# Substitutions in an antibody Fv modelled against glutaredoxin

The starting design was an antibody Fv that sat across helices, a strand and a loop of its target, glutaredoxin. All structures and binding outcomes described here were computed rather than measured.

Target sequence: MTEQARDTEALIRDQIAKHPVLLYMKGTPQFPQCGFSARAVEALSQIGRPFAYVNILENPDIRATLPKIANWPTFPQLWVNGELIGGSDIMLEMFQNGELKPLVEQYSAAPEA

Starting design: VH: QVQLQESGPGLVKPSETLSLTCTVSGFSVSGNVWHWVRQAPGKGLEWLGVIGGEDDAIYNTPFTSRLTISVDTSKNQFSLKLSSVTAADTAVYYCARKGAFSIFHWGQGTLVTVSS VL: EIVLTQSPDFQSVTPKEKVTITCRASQSIDKYLHWYQQKPDQSPKLLIKHASTLESGIPSRFSGSGSGTDFTLTINSLEAEDAATYYCQQRYILPLTFGQGTKLEIK

The two are predicted to dock like this:
């Protein structure tokens, strides 16, 4: 921390701007480390479009700072086109209602056919 | 249609604890993020804090020692407790929802007066 | 903590005229500023989100502009129903903060 301090706020804002679909989560999509993050990944992965992620367990500065930027104290967090969509409950609800897929497809290109 | 409704005593004595409940209808309390904001009579708006569940609350700095925000999923409610109140805590208290796409929706507000 | 300063505090206006309200932030907040309208005994109502995006259901006579530290709310042809107090609010970072308000009254 004291030896390699980074500007975490600037980093987060850059990540959100740079990645059209971005999931902040506990663990990785291959190895989620909480049930909420696992459900978020499951819903997002079934859509079949690329998404970026950040493992907040490996990034404790992001874990501490993002809630203030997002005005949202919980994880996971799905960000699409620079906007916070919500956490696992909202993602699952939108997935089941058929709302999440078109939202993600609008901003994440399909793999080349 | 009423989606957020504040309730609680309208009068609280100095040094006691102000307690308010926000009852949520039409939305699950667990799927959203919940804020409290207040407005002293004739004054501007002051943000108090936010909660998303699992004891994940963030409080505005002046209130960190006196303020507790909590969620009751079984009743679909969230609440505010502000301890050691003074006349300066007299205000209209608003609960507010922040849902998908960062949309901020306000309750009707309830006046709480702190007086002997 | 980000301080928002509105100008003017109060303005008496004639219907159908153009009204401009400004909000200045103590540091850059990019476009993360909202405008609210509040009528007596009512909760705040969102007008403009992220500096310039009109909220659904809000009349097109309302518009917002600016980024960084200087923001403007414009009412291009004032209606009598627009008499209210207007607040800017930043959502760039917690704690959320509001401007002190601008009260508009009808002449």
């Amino acid at each position: 921390m004291t030896e390699q301090a980074r500007d975490t706020e600037a980093l987060i804002r850059d990540q959100i701007a740079k990645h059209p679909v971005l999931l902040y989560m506990k663990g990785t999509p291959q190895f989620p480390q909480c049930g909420f993050s696992a459900r978020a990944v499951e819903a997002l992965s079934q859509i079949g479009r690329p998404f970026a992620y950040v493992n907040i367990l490996e990034n404790p500065d992001i874990r501490a700072t993002l809630p203030k930027i997002a005005n949202w104290p919980t994880f996971p967090q799905l960000w699409v086109n620079g906007e916070l969509i919500g956490g696992s409950d909202i993602m699952l609800e939108m997935f089941q209602n058929g709302e999440l897929k078109p939202l993600v497809e609008q901003y994440s290109a399909a793999p080349e056919a | 249609q009423v989606q957020l409704q504040e309730s609680g005593p309208g009068l609280v004595k100095p040094s006691e604890t102000l307690s308010l409940t926000c009852t949520v209808s039409g939305f699950s309390v667990s799927g959203n993020v919940w804020h409290w904001v207040r407005q002293a009579p004739g004054k501007g708006l002051e943000w108090l804090g936010v909660i998303g569940g699992e004891d994940d609350a963030i409080y505005n700095t002046p209130f960190t020692s006196r303020l507790t925000i909590s969620v009751d999923t079984s009743k679909n409610q969230f609440s505010l407790k502000l301890s050691s109140v003074t006349a300066a805590d007299t205000a209209v208290y608003y609960c507010a929802r922040k849902g998908a796409f960062s949309i901020f929706h306000w309750g009707q507000g309830t006046l709480v007066t702190v007086s002997s | 903590e980000i301080v928002l300063t509105q100008s003017p505090d109060f303005q008496s206006v004639t219907p159908k005229e153009k009204v401009t309200i400004t909000c200045r932030a103590s540091q850059s907040i990019d476009k993360y500023l909202h405008w609210y309208q509040q009528k007596p005994d009512q909760s705040p109502k969102l007008l403009i989100k992220h500096a310039s995006t009109l909220e659904s259901g809000i009349p097109s006579r309302f518009s917002g502009s600016g980024s960084g530290t200087d923001f403007t709310l414009t009412i291009n042809s004032l209606e009598a129903e627009d008499a209210a107090t207007y607040y800017c609010q930043q959502r760039y970072i917690l704690p959320l903060t509001f401007g002190q308000g601008t009260k508009l009254e009808i002449k």

Numbering runs sequentially along each chain, not by an antibody scheme. Binder residues are marked VH or VL, and unmarked residues belong to the target.

VH Val33, Val50, Asp56 and Ile58 gathered around target Pro73, while VH Lys98 hydrogen-bonded to Asn71 and the Ala70 backbone. VH Phe101 lay along the strand at Leu84 and Ile85. VL Tyr92 engaged Glu9 and Arg13, and VL Ile93 and Leu94 rested against target Lys68.

## VH G31N + N32W

Predicted affinity with VH G31N + N32W declined from that of the starting design, which remained the working design. The new side chains settled against Asp89 and Ile90, but contacts with Phe36 and Pro73 were lost elsewhere, as was the backbone hydrogen bond from VH Phe101 to Leu84. The added bulk may have displaced neighbouring loops.

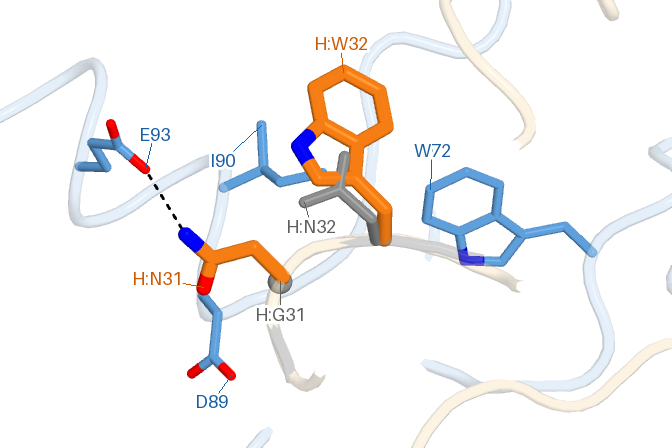
VH G31N + N32W near target Asp89 and Ile90, with old side chains gray, new ones orange and target residues blue. These views use one predicted model apiece and draw its polar contacts as dashes; the text goes by what most predictions agree on, which may be fewer bonds.

## VH F101L + VL Y92F

According to the prediction, the VH F101L + VL Y92F mutant bound worse than the working design. VH Leu101 only grazed the strand that phenylalanine had held. VL Phe92 stayed against Arg13 but, lacking a hydroxyl, lost the side-chain hydrogen bonds to Glu9 and Arg13. Either loss could have been responsible.

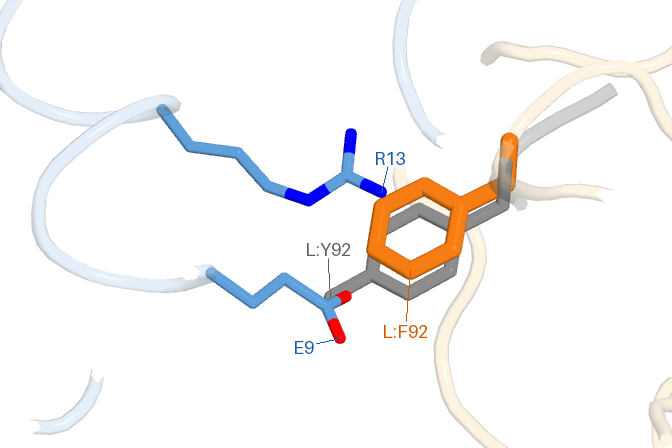
VL Y92F beside target Glu9 and Arg13.

## VH D56M + VL Y92R

The binder bearing VH D56M + VL Y92R was predicted to fall far short of the working design. The original residues had touched Pro73, Glu9 and Arg13, whereas the mutant could not be placed reliably. Repulsion between VL Arg92 and target Arg13 was one possible cause.

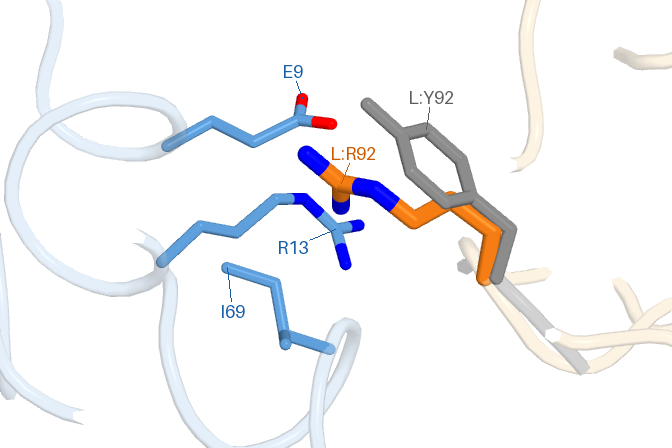
VL Y92R laid onto the earlier pose, near target Glu9, Arg13 and Ile69.

## VH G31D + A100S

In the presence of VH G31D + A100S, modelled binding appeared diminished. Both positions had made only glancing contact. VH Ser100 gained a hydrogen bond to the Ile85 backbone, but VH Asp31 brought a negative charge against Asp89, which may have outweighed it.

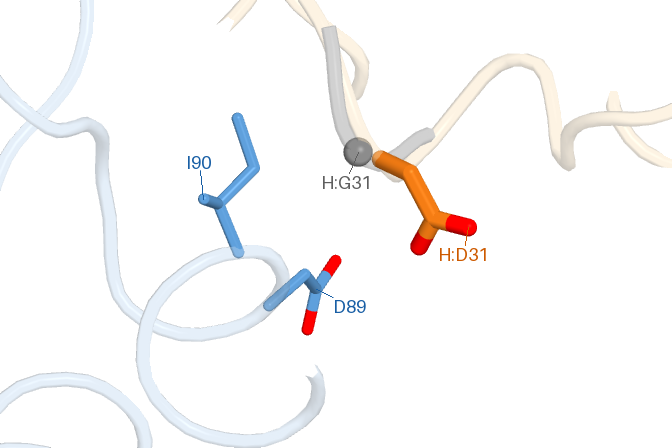
VH G31D beside target Asp89 and Ile90.

## VH G52A

Following VH G52A, the complex showed severely impaired binding in the prediction. Alanine pressed on Pro73 and Thr74, which glycine had only brushed, while VH Glu54 left Phe36 and VH Ile58 left Pro67. Even a methyl group seemed enough to shift the fit here.

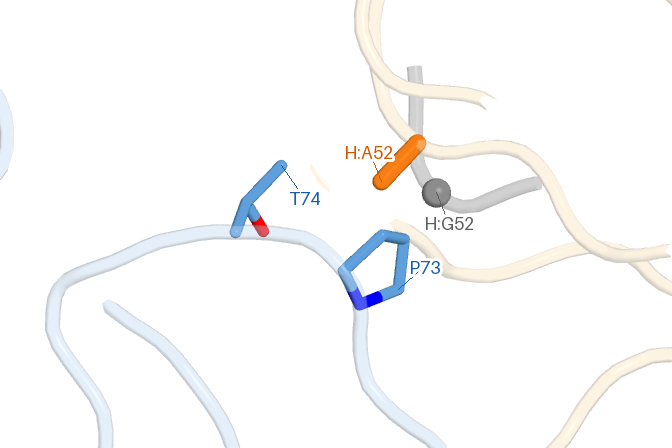
VH G52A beside target Pro73 and Thr74.

## VL Y92R + L96A

Computed affinity with VL Y92R + L96A dropped far below that of the working design. The substitutions removed the tyrosine bonded to Glu9 and Arg13 and shortened a leucine near Asn71, and no dependable pose emerged. Both mutants containing VL Y92R had now fared badly, although neither isolated it.

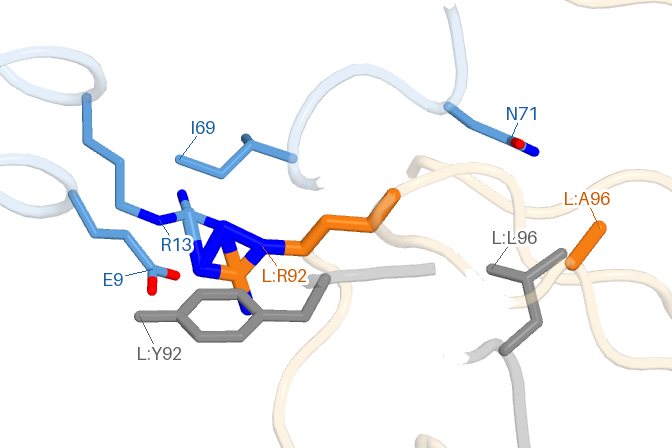
VL Y92R + L96A with target Glu9, Arg13 and Asn71.

## VH F101W + VL I93K

The VH F101W + VL I93K mutant was predicted to bind far worse than the working design. Its placement was too uncertain to assign contacts. Tryptophan may have been too large for the site at Ile85, or lysine may have been repelled by Lys68, where isoleucine had rested.

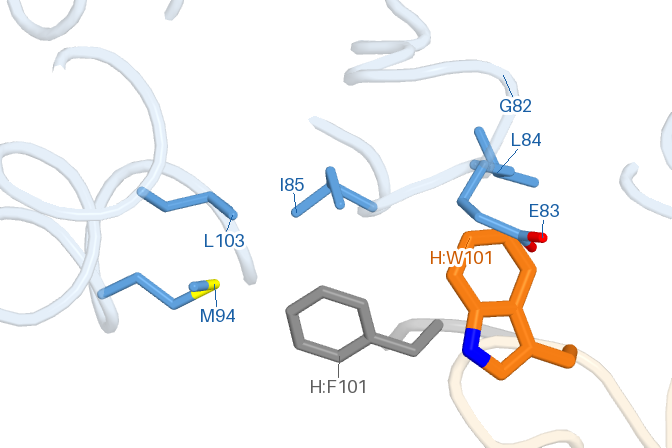
VH F101W laid onto the earlier pose, near target Glu83, Leu84, Ile85 and Leu103.

## VH H35T

The binder bearing VH H35T greatly underperformed the working design in predicted binding. Histidine had only skimmed Asn71, and threonine made no lasting contact. Yet VH Lys98 lost its hydrogen bonds to Ala70 and Asn71, and VH Phe101 its bond to Leu84, suggesting that the histidine supported the loop carrying both.

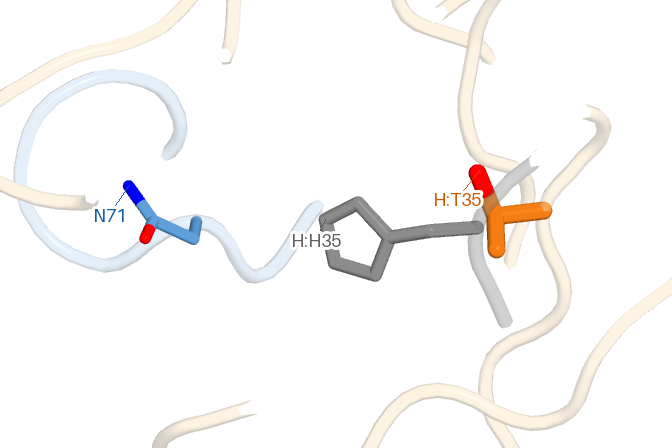
VH H35T near target Asn71.

## VL E55A + I93Y

With VL E55A + I93Y present, modelled binding appeared enhanced, and this mutant became the working design. Where isoleucine had met only Lys68, the broader tyrosine also reached Glu9 and Ile69. VL Arg91 gained a hydrogen bond to the Ile69 backbone, although VH Glu54 left Phe36. VL position 55 had no stable target contact before or after, but the contributions of the two substitutions were not separated.

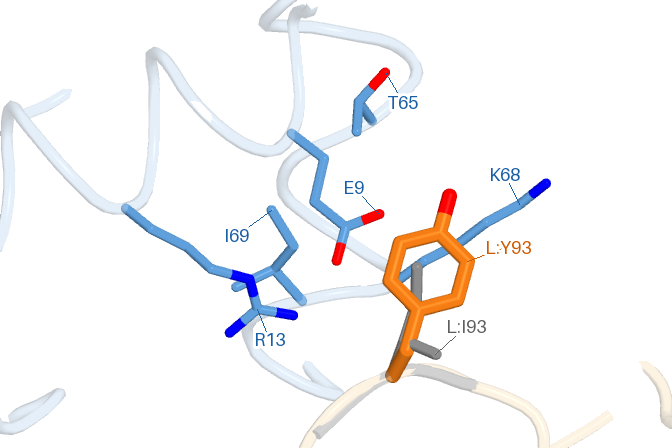
VL I93Y among target Glu9, Lys68 and Ile69.

## VL L94Q

Following VL L94Q, predicted binding was severely impaired. Glutamine kept leucine's backbone hydrogen bond to Lys68 and its packing against Lys68 and Asn71, so local contacts did not explain the drop. Elsewhere, VH Lys98 lost packing against Asn71 and VL Arg91 its bond to Ile69, while contacts formed at Glu93, perhaps reflecting a shift of the whole Fv.

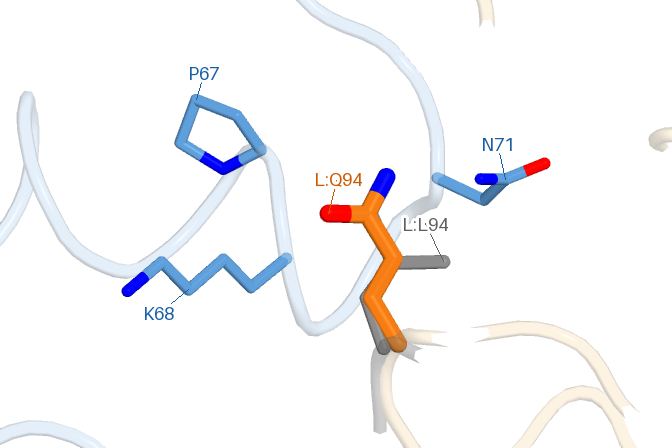
VL L94Q beside target Pro67, Lys68 and Asn71.

## VL Y93S

Expected affinity with VL Y93S declined from that of the working design. The small serine gave up tyrosine's packing against Glu9, Lys68 and Ile69, and new contacts elsewhere with Gly82, Glu83 and Glu93 apparently did not compensate. This supported a role for the aromatic ring.

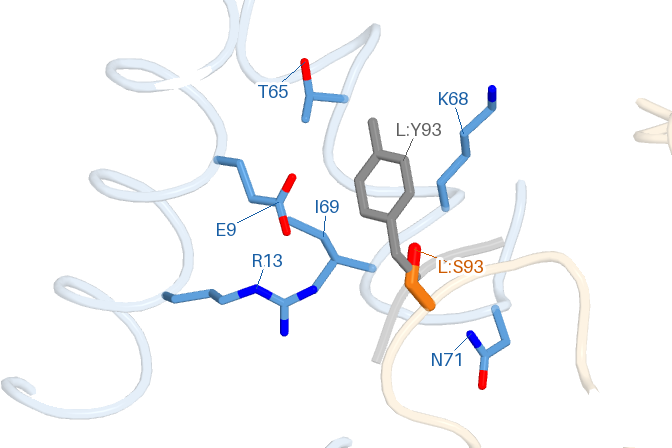
VL Y93S among target Glu9, Arg13, Lys68 and Ile69.

## VH G52V + VL H50R

According to the prediction, the VH G52V + VL H50R mutant bound far worse than the working design. No trustworthy pose was obtained. Crowding of Pro73 and Thr74 by valine would fit the earlier alanine result, but replacing VL His50, which had hydrogen-bonded to Glu83, may also have mattered.

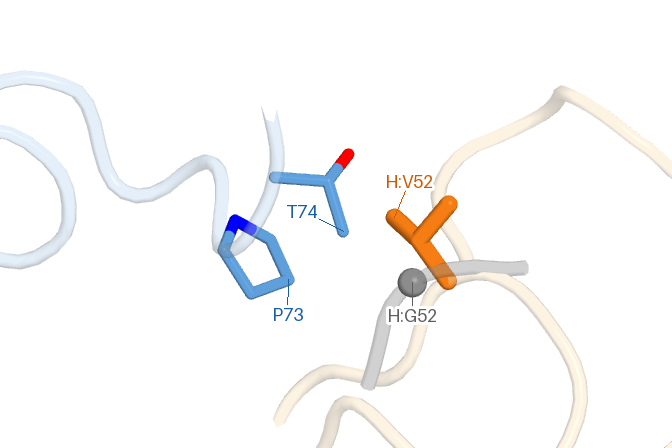
VH G52V beside target Pro73 and Thr74.

## VH F101R + VL Y93S

The binder bearing VH F101R + VL Y93S was predicted to perform about like the working design and was not carried forward. VH Arg101 preserved phenylalanine's packing against Glu83, Ile85 and Leu103, added a salt bridge to Glu83, and bonded to the backbone of Ile85 instead of Leu84. VL Ser93 again made only light contact. Because VL Y93S alone had been unfavourable, the arginine seemed to offset its cost.

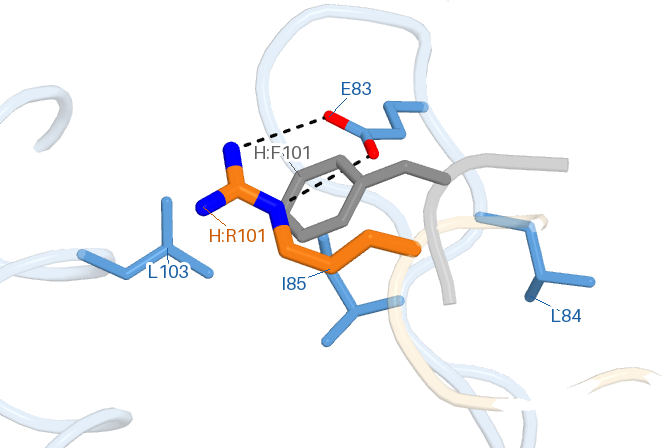
VH F101R with target Glu83, Leu84, Ile85 and Leu103.

## VH V50K

In the presence of VH V50K, computed binding appeared greatly diminished. Valine had supplied a compact nonpolar surface for Pro73, and the mutant had no well-defined placement. A long, charged side chain probably could not be accommodated against the proline ring.

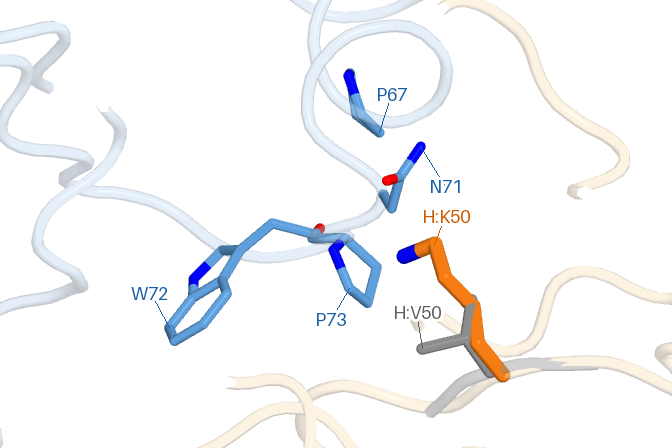
VH V50K laid onto the earlier pose, near target Asn71, Trp72 and Pro73.

## VH K98L

Following VH K98L, the complex showed improved predicted binding, and the substitution joined the working design. Leucine gave up lysine's hydrogen bonds to Ala70 and Asn71 but still lay against Asn71 and Trp72. The target backbone found other partners, with VH His35 bonding to Asn71 and VL Arg91 to Ala70. Keeping the packing without burying a charge may have been the advantage.

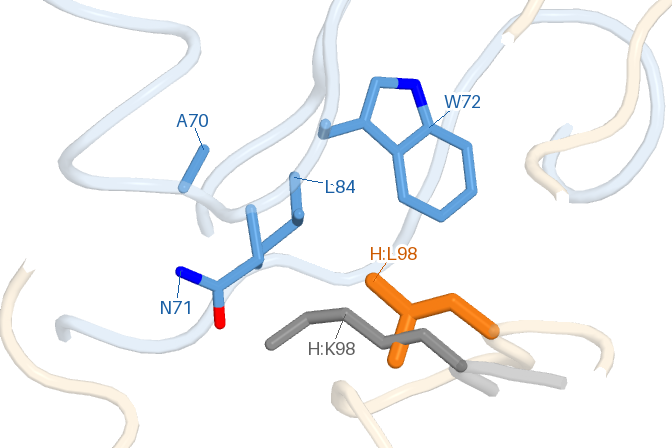
VH K98L beside target Ala70, Asn71 and Trp72.

## VL R91Y

Predicted affinity with VL R91Y improved on that of the working design, and the substitution was retained. Arginine's hydrogen bonds to Ile69, Ala70 and Asn71 gave way to a tyrosine bond with Glu83. Nearby, VH Ala100 gained packing against Ile85 and VH Phe101 against Glu83, while VL Tyr32 bonded to the Gly82 backbone. A closer fit along the strand plausibly outweighed the lost bonds.

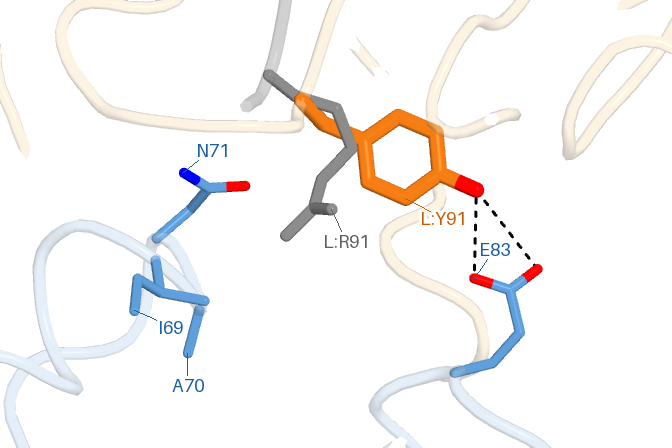
VL R91Y with target Ile69, Ala70, Asn71 and Glu83.

## VH F101M

The VH F101M mutant was predicted to bind worse than the working design and was set aside. Methionine kept the Glu83 contact and the backbone bond to Leu84 but no longer packed against Ile85 or Leu103. Its flexible chain seemed to cover that nonpolar patch less well than the ring had.

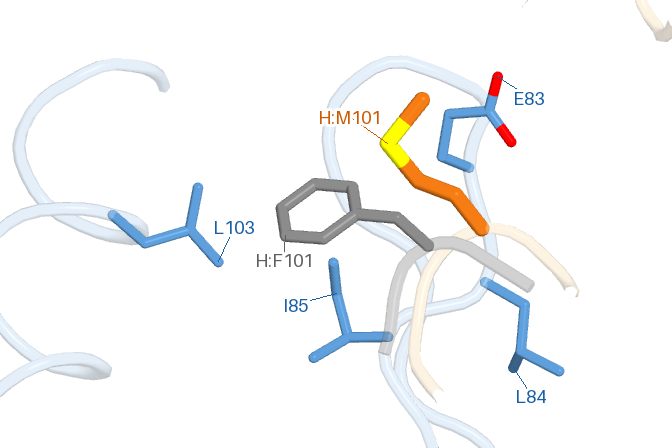
VH F101M with target Glu83, Leu84, Ile85 and Leu103.

## VH K98L + VL E55A + R91Y + I93Y

The best design overall combined VH K98L with VL E55A + R91Y + I93Y. It had a confidently modelled interface and was predicted to bind far better than the starting design.

Final design: VH: QVQLQESGPGLVKPSETLSLTCTVSGFSVSGNVWHWVRQAPGKGLEWLGVIGGEDDAIYNTPFTSRLTISVDTSKNQFSLKLSSVTAADTAVYYCARLGAFSIFHWGQGTLVTVSS VL: EIVLTQSPDFQSVTPKEKVTITCRASQSIDKYLHWYQQKPDQSPKLLIKHASTLASGIPSRFSGSGSGTDFTLTINSLEAEDAATYYCQQYYYLPLTFGQGTKLEIK

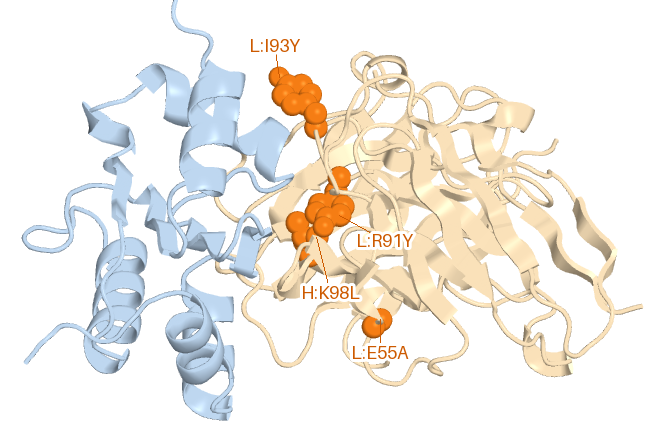
The final complex, with the target pale blue, the binder pale orange and side chains that differ from the start as orange spheres.

At the target loop from Asn71 to Pro73, the predictions favoured nonpolar side chains at VH Val33, Val50 and Leu98 and VL Leu94, supported by VH His35 and with VH Gly52 left small. Along the strand, they favoured a side chain at VH 101 that reached Ile85 and Leu103, as phenylalanine and arginine did, and hydrogen-bond partners for Glu83 in VL His50 and Tyr91. Tyrosines at VL 92 and 93 suited the helical surface formed by target Glu9, Arg13, Lys68 and Ile69.

The predictions disfavoured added bulk at VH 52, threonine at VH 35, lysine at VH 50, methionine at VH 101, serine at VL 93 and glutamine at VL 94. Paired substitutions also suggested, less firmly, avoiding like charges beside target Arg13, Lys68 and Asp89.